# Shaping a nanobody against a HipA subdomain

A proline sits in a loop of the target, its rigid ring offering a small nonpolar surface among many glutamates. That target is a bacterial protein containing HipA N-terminal subdomain 1, and the binder is a 112-residue nanobody. All structures and binding outcomes here came from computation, and none was measured.

Target sequence: MGRIANVYYQGRLAGELEEVSNVEYTFAYSESYLIDGVPISFLLPLRQEPYTSEELLPFFDNLVSEGWLQKMQSQYQNIDEHDRFGLLVSNGKDLVGAVTVEPREAEDGTEE

Starting nanobody: EVQLVESGGGLVQAGGSLRLSCVASGIDVSKYYMAWYRQPPGNERDWVATITRRLIRYADSVKGRFTVSRDNAKNTLYLQMNSLEPEDTATYYCWDSRNKIWGQGTLVTVSS

The predicted pose of the binder on its target:
């Protein structure tokens, strides 16, 4: 079951970040954001095509890569410091810069 | 071993339709990032469409004319191409993000 997070840029929903598995991550700008948004990073130009990566995408990983913060939050939150997605979403309102990240419940396909 | 085999290409007049198939073995098309790309003669591969567990996205040049779908029982990805134009002439490839595997391609030629 994958984990999903909403990604906001300056308070506006910019896109969706998904941990499909521990070796497959995707980020897709929302279609409404693509109309008139700005890229959340020069590493992530606006485009319709989703981004994929074997690890948490570098832009997001860099938001987690404050070494002392990663270790301190791992100790407080009982999160493995190697779980980069978990560290990102658990601290998503306190990230450096204009980006915030909020967890979203994964769709589990129940009741259908 | 992972393999992707495209079929369904051919010669068609402008305004016509074709359905391409991509039969996969060694992977489950239902849950992962799969895509169609095309390579016009003498040009680089261009992204056409992506399907994931959560979303479907199309290049602006094909939106409204092309539809991607999958049949999980047959482990097959489809590309329905309607209202074909000569600029759609290309070799079409399906692509599997998880294994970074391309099919052999199927040629589509659209005559005016």
């Amino acid at each position: 079951m994958g984990r999903i997070a909403n990604v906001y840029y300056q308070g506006r929903l910019a896109g969706e970040l998904e941990e499909v598995s521990n070796v497959e991550y995707t980020f897709a700008y929302s279609e409404s954001y693509l109309i008139d948004g700005v890229p959340i990073s020069f590493l992530l130009p606006l485009r319709q095509e989703p981004y994929t990566s074997e690890e948490l995408l570098p832009f997001f990983d860099n938001l987690v890569s404050e070494g002392w913060l990663q270790k301190m939050q791992s100790q407080y939150q009982n999160i493995d410091e190697h779980d980069r997605f978990g560290l990102l979403v658990s601290n998503g309102k306190d990230l450096v810069g204009a980006v915030t990240v909020e967890p979203r419940e994964a769709e589990d396909g129940t009741e259908e | 071993e992972v393999q992707l085999v495209e079929s369904g290409g051919g010669l068609v007049q402008a305004g016509g339709s074709l359905r391409l198939s991509c039969v996969a073995s060694g992977i489950d098309v239902s849950k992962y990032y799969m895509a169609w790309y095309r390579q016009p003669p003498g040009n680089e591969r261009d992204w056409v469409a992506t399907i994931t567990r959560r979303l479907i996205r199309y290049a602006d040049s094909v939106k409204g004319r092309f539809t991607v779908s999958r049949d999980n029982a047959k482990n097959t990805l489809y590309l329905q191409m309607n209202s074909l134009e000569p600029e759609d002439t290309a070799t079409y490839y399906c692509w599997d993000s998880r294994n970074k595997i391309w099919g052999q391609g199927t040629l589509v030629t659209v005559s005016s």

Residues are numbered sequentially along each chain, not by an antibody scheme. The proline is the target's Pro50, which the nanobody's Tyr33, Thr50 and Arg57 touched at the start. A script chose each swap, and each mutant was built on the running best and compared with it.

## 1. T52L

The nanobody's Thr52, in CDR2, had no steady contact with the target. Leucine there was predicted to stabilize the complex, and this mutant became the running best.

Leu52 packed against the target's Val20 and Thr26, while binder Leu55 gained contact with target Ala28. The longer, greasy side chain probably reached a patch that threonine could not, outweighing some contacts lost by binder Tyr33 and Arg54.

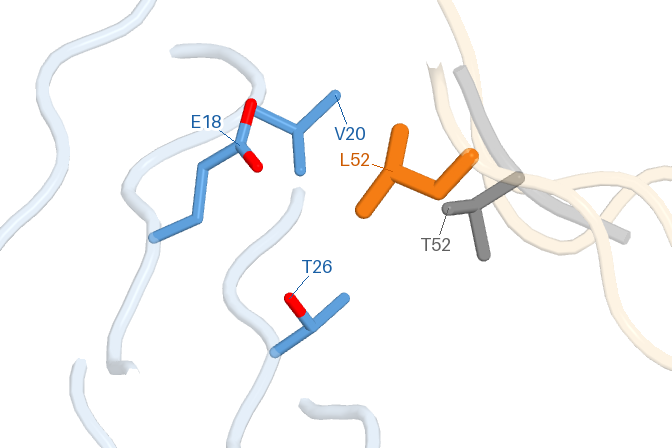
T52L near the target's Glu18, Val20 and Thr26, with the old side chain gray, the new one orange and target residues blue. These views use one predicted model apiece and draw its polar contacts as dashes; only those that persist from model to model count as bonds in the text.

## 2. L52F

Phenylalanine next replaced that leucine, which rested on the target's Val20 and Thr26. The swap was predicted to be very harmful. No reliable binding pose emerged, perhaps because the patch had room for leucine but not a rigid ring.

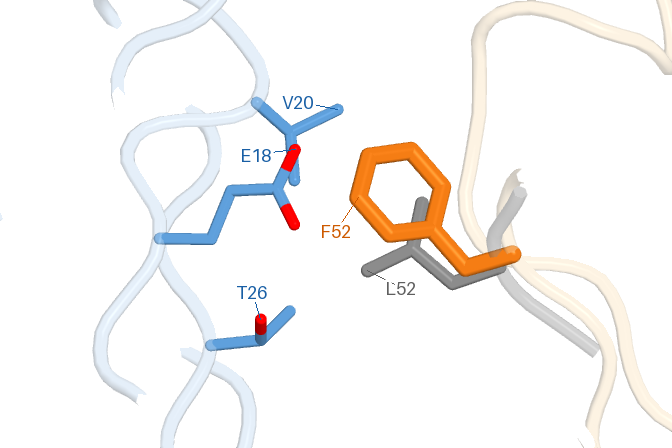
L52F with the target's Glu18, Val20 and Thr26.

## 3. T50H

The binder's Thr50, in CDR2, lay against target Pro50. Histidine in its place was predicted to destabilize the complex severely. The mutant could not be placed with confidence, and crowding against the proline is a plausible cause.

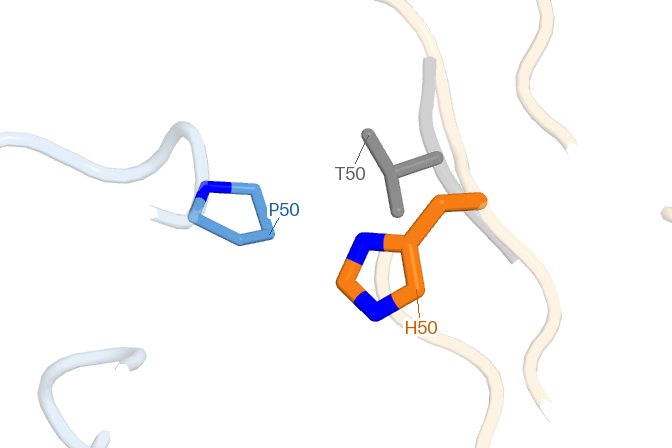
T50H beside the target's Pro50.

## 4. Y33N

In CDR1, binder Tyr33 covered the target's Pro50 and Thr52. Shortening it to asparagine was predicted to do great harm.

Asn33 hydrogen-bonded to target Glu24 through both side chain and backbone, but the ring's packing was gone. Binder Leu52 traded target Val20 for Pro50, and Leu55 left Ala28. The new polar contacts apparently could not replace a broad aromatic surface.

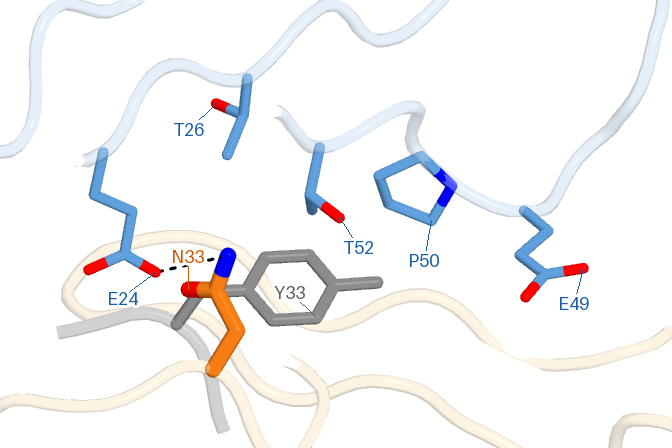
Y33N among the target's Glu24, Thr26, Glu49, Pro50 and Thr52.

## 5. T50W

Binder Thr50, the neighbour of target Pro50, was swapped for tryptophan. This was predicted to be strongly destabilizing. As with histidine, no dependable pose was found, suggesting that this spot needs a compact side chain.

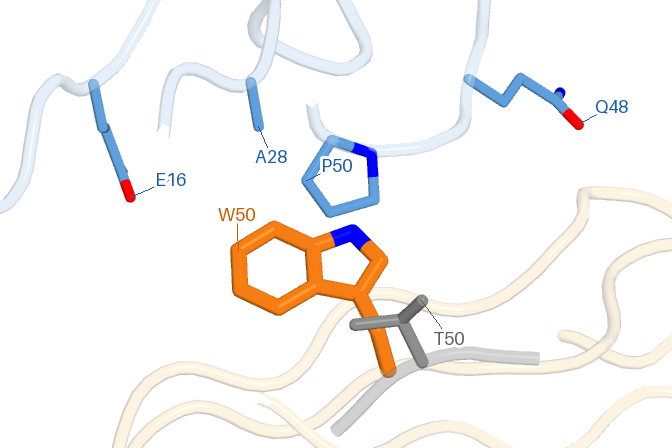
T50W with the target's Glu16, Ala28, Gln48 and Pro50.

## 6. Y33V

Valine took the place of binder Tyr33, which packed on the target's Pro50 and Thr52. The change was predicted to be harmful, though less so than asparagine.

Val33 leaned on target Glu24 instead, and the binder's Leu52 and Leu55 again lost Val20 and Ala28. Both smaller residues disturbed the same neighbours, so the tyrosine may also have held CDR2 in position.

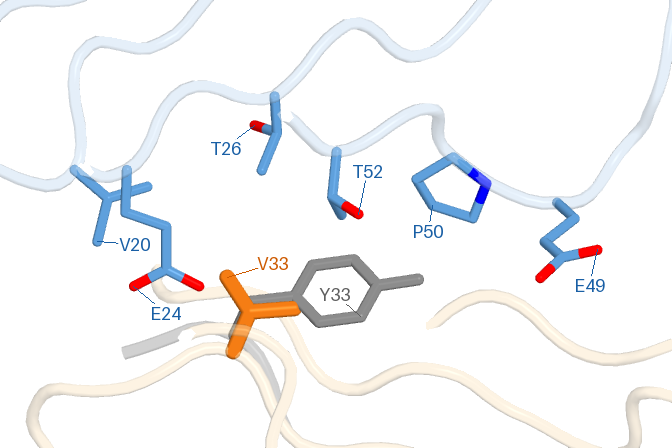
Y33V among the target's Val20, Glu24, Thr26, Glu49, Pro50 and Thr52.

## 7. R57H

The binder's Arg57, in CDR2, hydrogen-bonded to the backbone of target Tyr29 and lay along Glu31 and Pro50. With histidine there, the complex was predicted to be sharply destabilized. Its pose was uncertain, probably because histidine, shorter and mostly neutral, could not span the same acidic stretch.

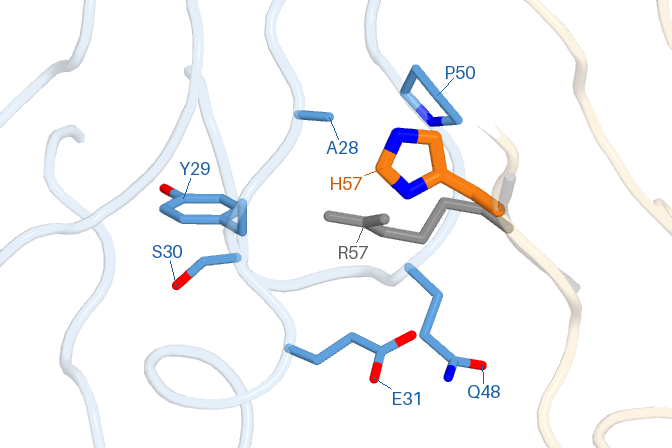
R57H with the target's Ala28, Tyr29, Ser30, Glu31, Gln48 and Pro50.

## 8. S97G

Binder Ser97, in CDR3, only grazed the target's Glu24 and Thr52. Trimming it to glycine was predicted to be harmless but no improvement, so serine stayed.

Gly97 still brushed Glu24, while binder Arg98 gained packing on target Val23 and a backbone hydrogen bond to Glu24. The serine side chain seemed to contribute little.

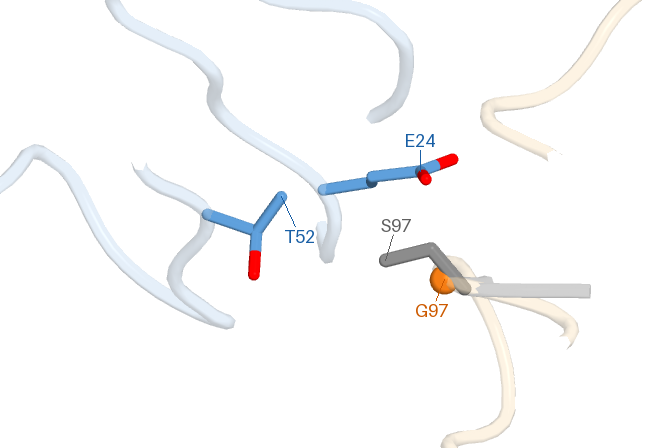
S97G near the target's Glu24 and Thr52.

## 9. L55Y

Tyrosine replaced binder Leu55, a CDR2 residue nestled against target Ala28. A large destabilization was predicted. No convincing pose remained, and the longer, polar-tipped ring may have fitted poorly against the target's strand.

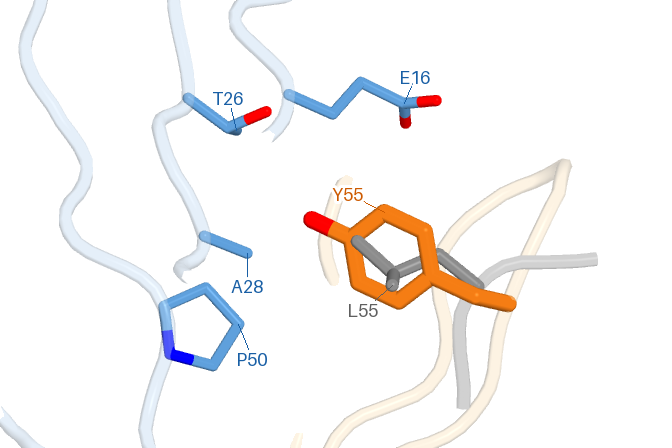
L55Y with the target's Glu16, Thr26, Ala28 and Pro50.

## 10. R53L

The binder's Arg53, in CDR2, formed a salt bridge with target Glu18. Swapping it for leucine was predicted to be highly harmful. The mutant had no well-defined pose, likely because a hydrocarbon offers a glutamate no charged partner.

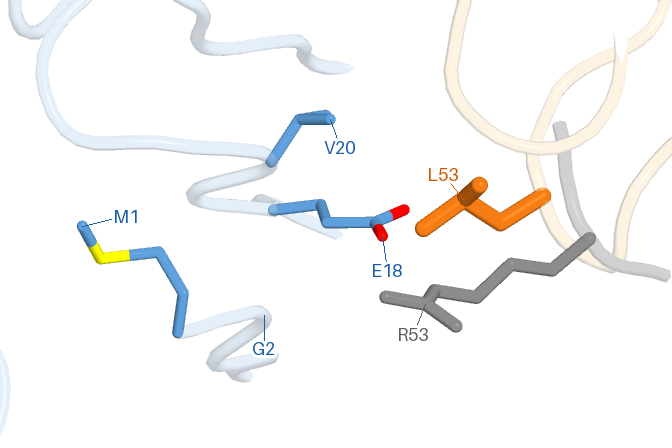
R53L near the target's Met1, Gly2, Glu18 and Val20.

## 11. R98N

In CDR3, binder Arg98 made only glancing contact with the target's Ser21, Val23 and Glu24. Asparagine was predicted to be helpful, and the mutant became the running best, carrying both T52L and R98N.

Asn98 hydrogen-bonded to Ser21 and, through its backbone, to Glu24. Binder Arg54 also gained a salt bridge with target Glu111. A short, neutral amide probably suited this strand better than a long, mobile arginine.

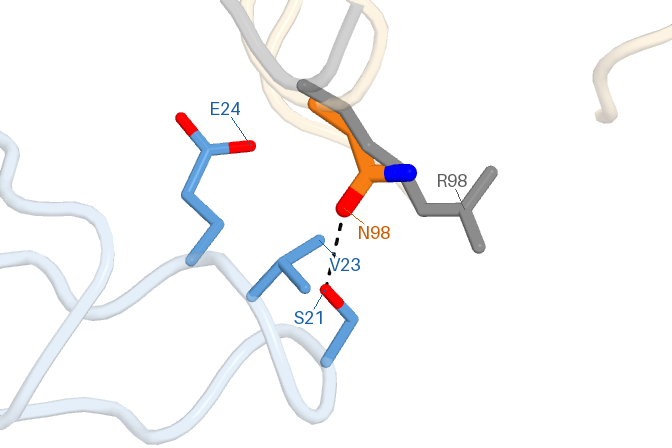
R98N beside the target's Ser21, Val23 and Glu24.

## 12. N98D

Binder Asn98, bonded to the target's Ser21 and Glu24, was changed to aspartate. The swap was predicted to destabilize the complex greatly.

Both hydrogen bonds survived, but Asp98 pressed a negative charge against Glu24, and binder Arg54 lost its bridge to target Glu111. Since aspartate and asparagine have nearly the same shape, repulsion is the likeliest explanation.

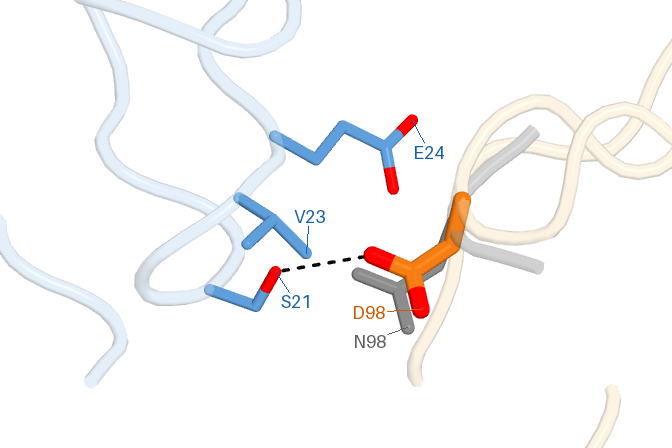
N98D beside the target's Ser21, Val23 and Glu24.

## 13. R54F

The binder's Arg54, in CDR2, formed salt bridges with Glu107 and Glu111 in the target's tail. Phenylalanine there was predicted to be harmful.

Phe54 packed on target Ile4 and Glu107, but the bridges disappeared, as did the one between binder Arg53 and target Glu18. Nonpolar contact seemed a poor trade for charge pairing on this acidic surface.

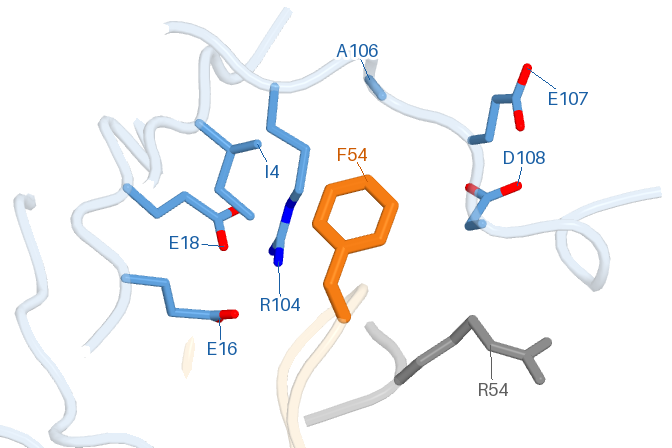
R54F with the target's Ile4, Glu16, Glu18, Arg104, Ala106, Glu107 and Asp108.

## 14. M34I

Binder Met34, in CDR1, made no lasting target contact. Isoleucine was predicted to be essentially neutral and was not carried forward.

Ile34 stayed clear of the target too. Binder Arg54 lost its bridge to target Glu111 at no evident cost, hinting that this particular pairing was dispensable.

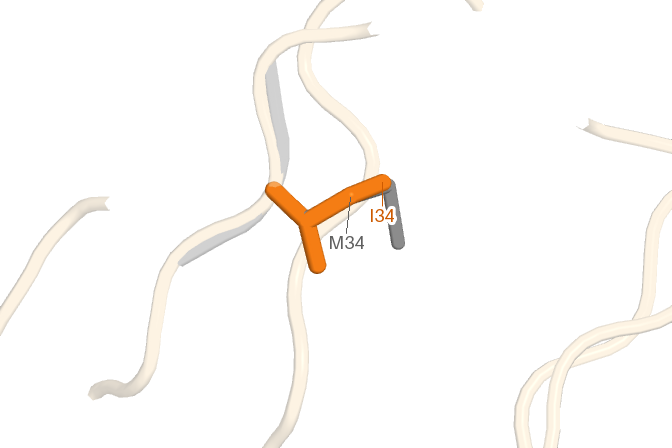
M34I, with no target residue close enough to be drawn.

## 15. L55Y

Tyrosine was tried again at binder Leu55, which now only skimmed the target's Glu16, Ala28 and Pro50. Once more it was predicted to be very harmful, and no trustworthy pose appeared. Such light contacts do not explain the loss, though limited room might.

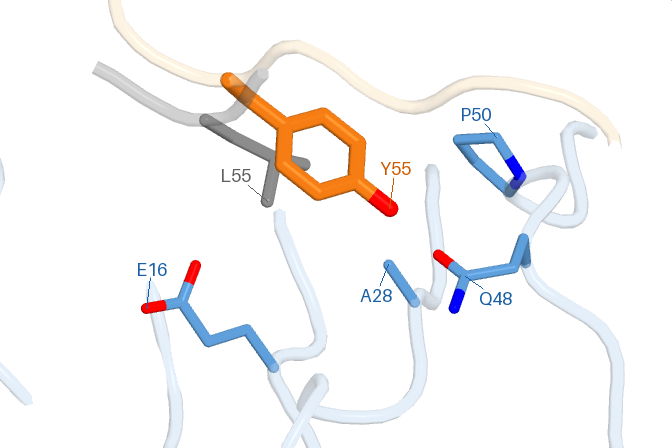
L55Y with the target's Glu16, Ala28, Gln48 and Pro50.

## 16. R57T

Binder Arg57 now hydrogen-bonded to the backbones of target Tyr29 and Gln48 while lying along Glu31 and Pro50. Threonine was predicted to destabilize the complex badly. The pose was unresolved, as with histidine, which again pointed to a need for arginine's reach and hydrogen-bond donors.

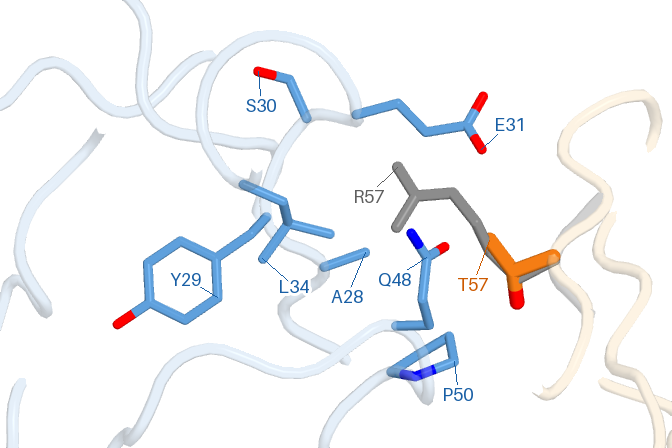
R57T laid onto the earlier design's pose, with the target's Ala28, Tyr29, Ser30, Glu31, Leu34, Gln48 and Pro50.

## 17. R53Y

Tyrosine replaced binder Arg53, the salt-bridge partner of target Glu18. The predicted harm was large, and the mutant could not be docked reliably. Tyrosine can donate a hydrogen bond, but like leucine it lacks the positive charge that probably mattered here.

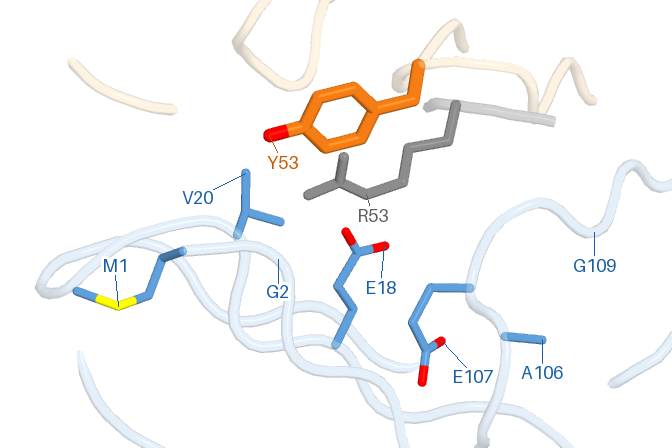
R53Y near the target's Met1, Gly2, Glu18, Val20, Ala106, Glu107 and Gly109.

## 18. S97F

Binder Ser97, by now hydrogen-bonded to target Glu24, was swapped for phenylalanine. This was predicted to destabilize the complex.

Phe97 spread across the target's Glu24, Thr52, Ser53 and Glu54, but the serine's hydrogen bond was lost, along with the bridge from binder Arg54 to target Glu111. Because glycine had been tolerated earlier, a bulky ring among polar residues was the likelier problem.

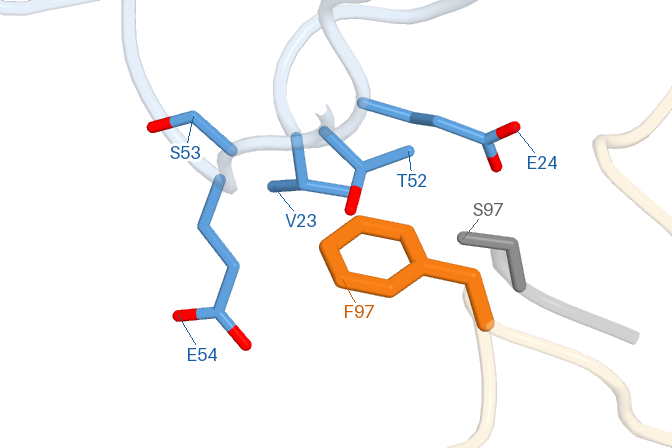
S97F with the target's Val23, Glu24, Thr52, Ser53 and Glu54.

## What this target wants

The best design overall was mutant 11, combining T52L and R98N. It was predicted to bind far better than the starting nanobody, with moderate confidence in the modelled interface.

Final nanobody: EVQLVESGGGLVQAGGSLRLSCVASGIDVSKYYMAWYRQPPGNERDWVATILRRLIRYADSVKGRFTVSRDNAKNTLYLQMNSLEPEDTATYYCWDSNNKIWGQGTLVTVSS

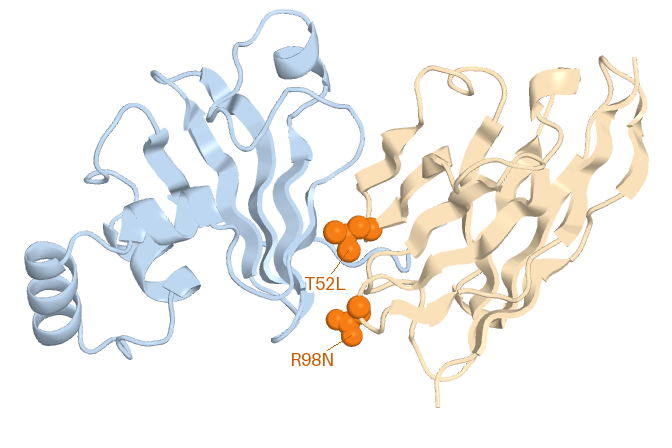
The final complex, with the target pale blue, the binder pale orange and the side chains that differ from the start as orange spheres.

Around the target's Pro50, the predictions favored a binder with an aromatic tyrosine at 33, a compact threonine at 50 and a long arginine at 57 that reaches the target's backbone. They favored leucine at binder position 52, against target Val20 and Thr26, and leucine over tyrosine at 55. The framework's Tyr37, Trp47 and Lys63 also touched the target but were never varied.

Along the acidic edges, the predictions favored arginines at binder positions 53 and 54, facing target Glu18 and the tail glutamates. In CDR3, they favored a small residue at 97 and a neutral asparagine at 98, bonded to target Ser21. They argued against bulky rings at binder positions 50, 52, 55 and 97, shrinking Tyr33, removing any of the arginines at 53, 54 and 57, and placing a negative charge beside the target's Glu24.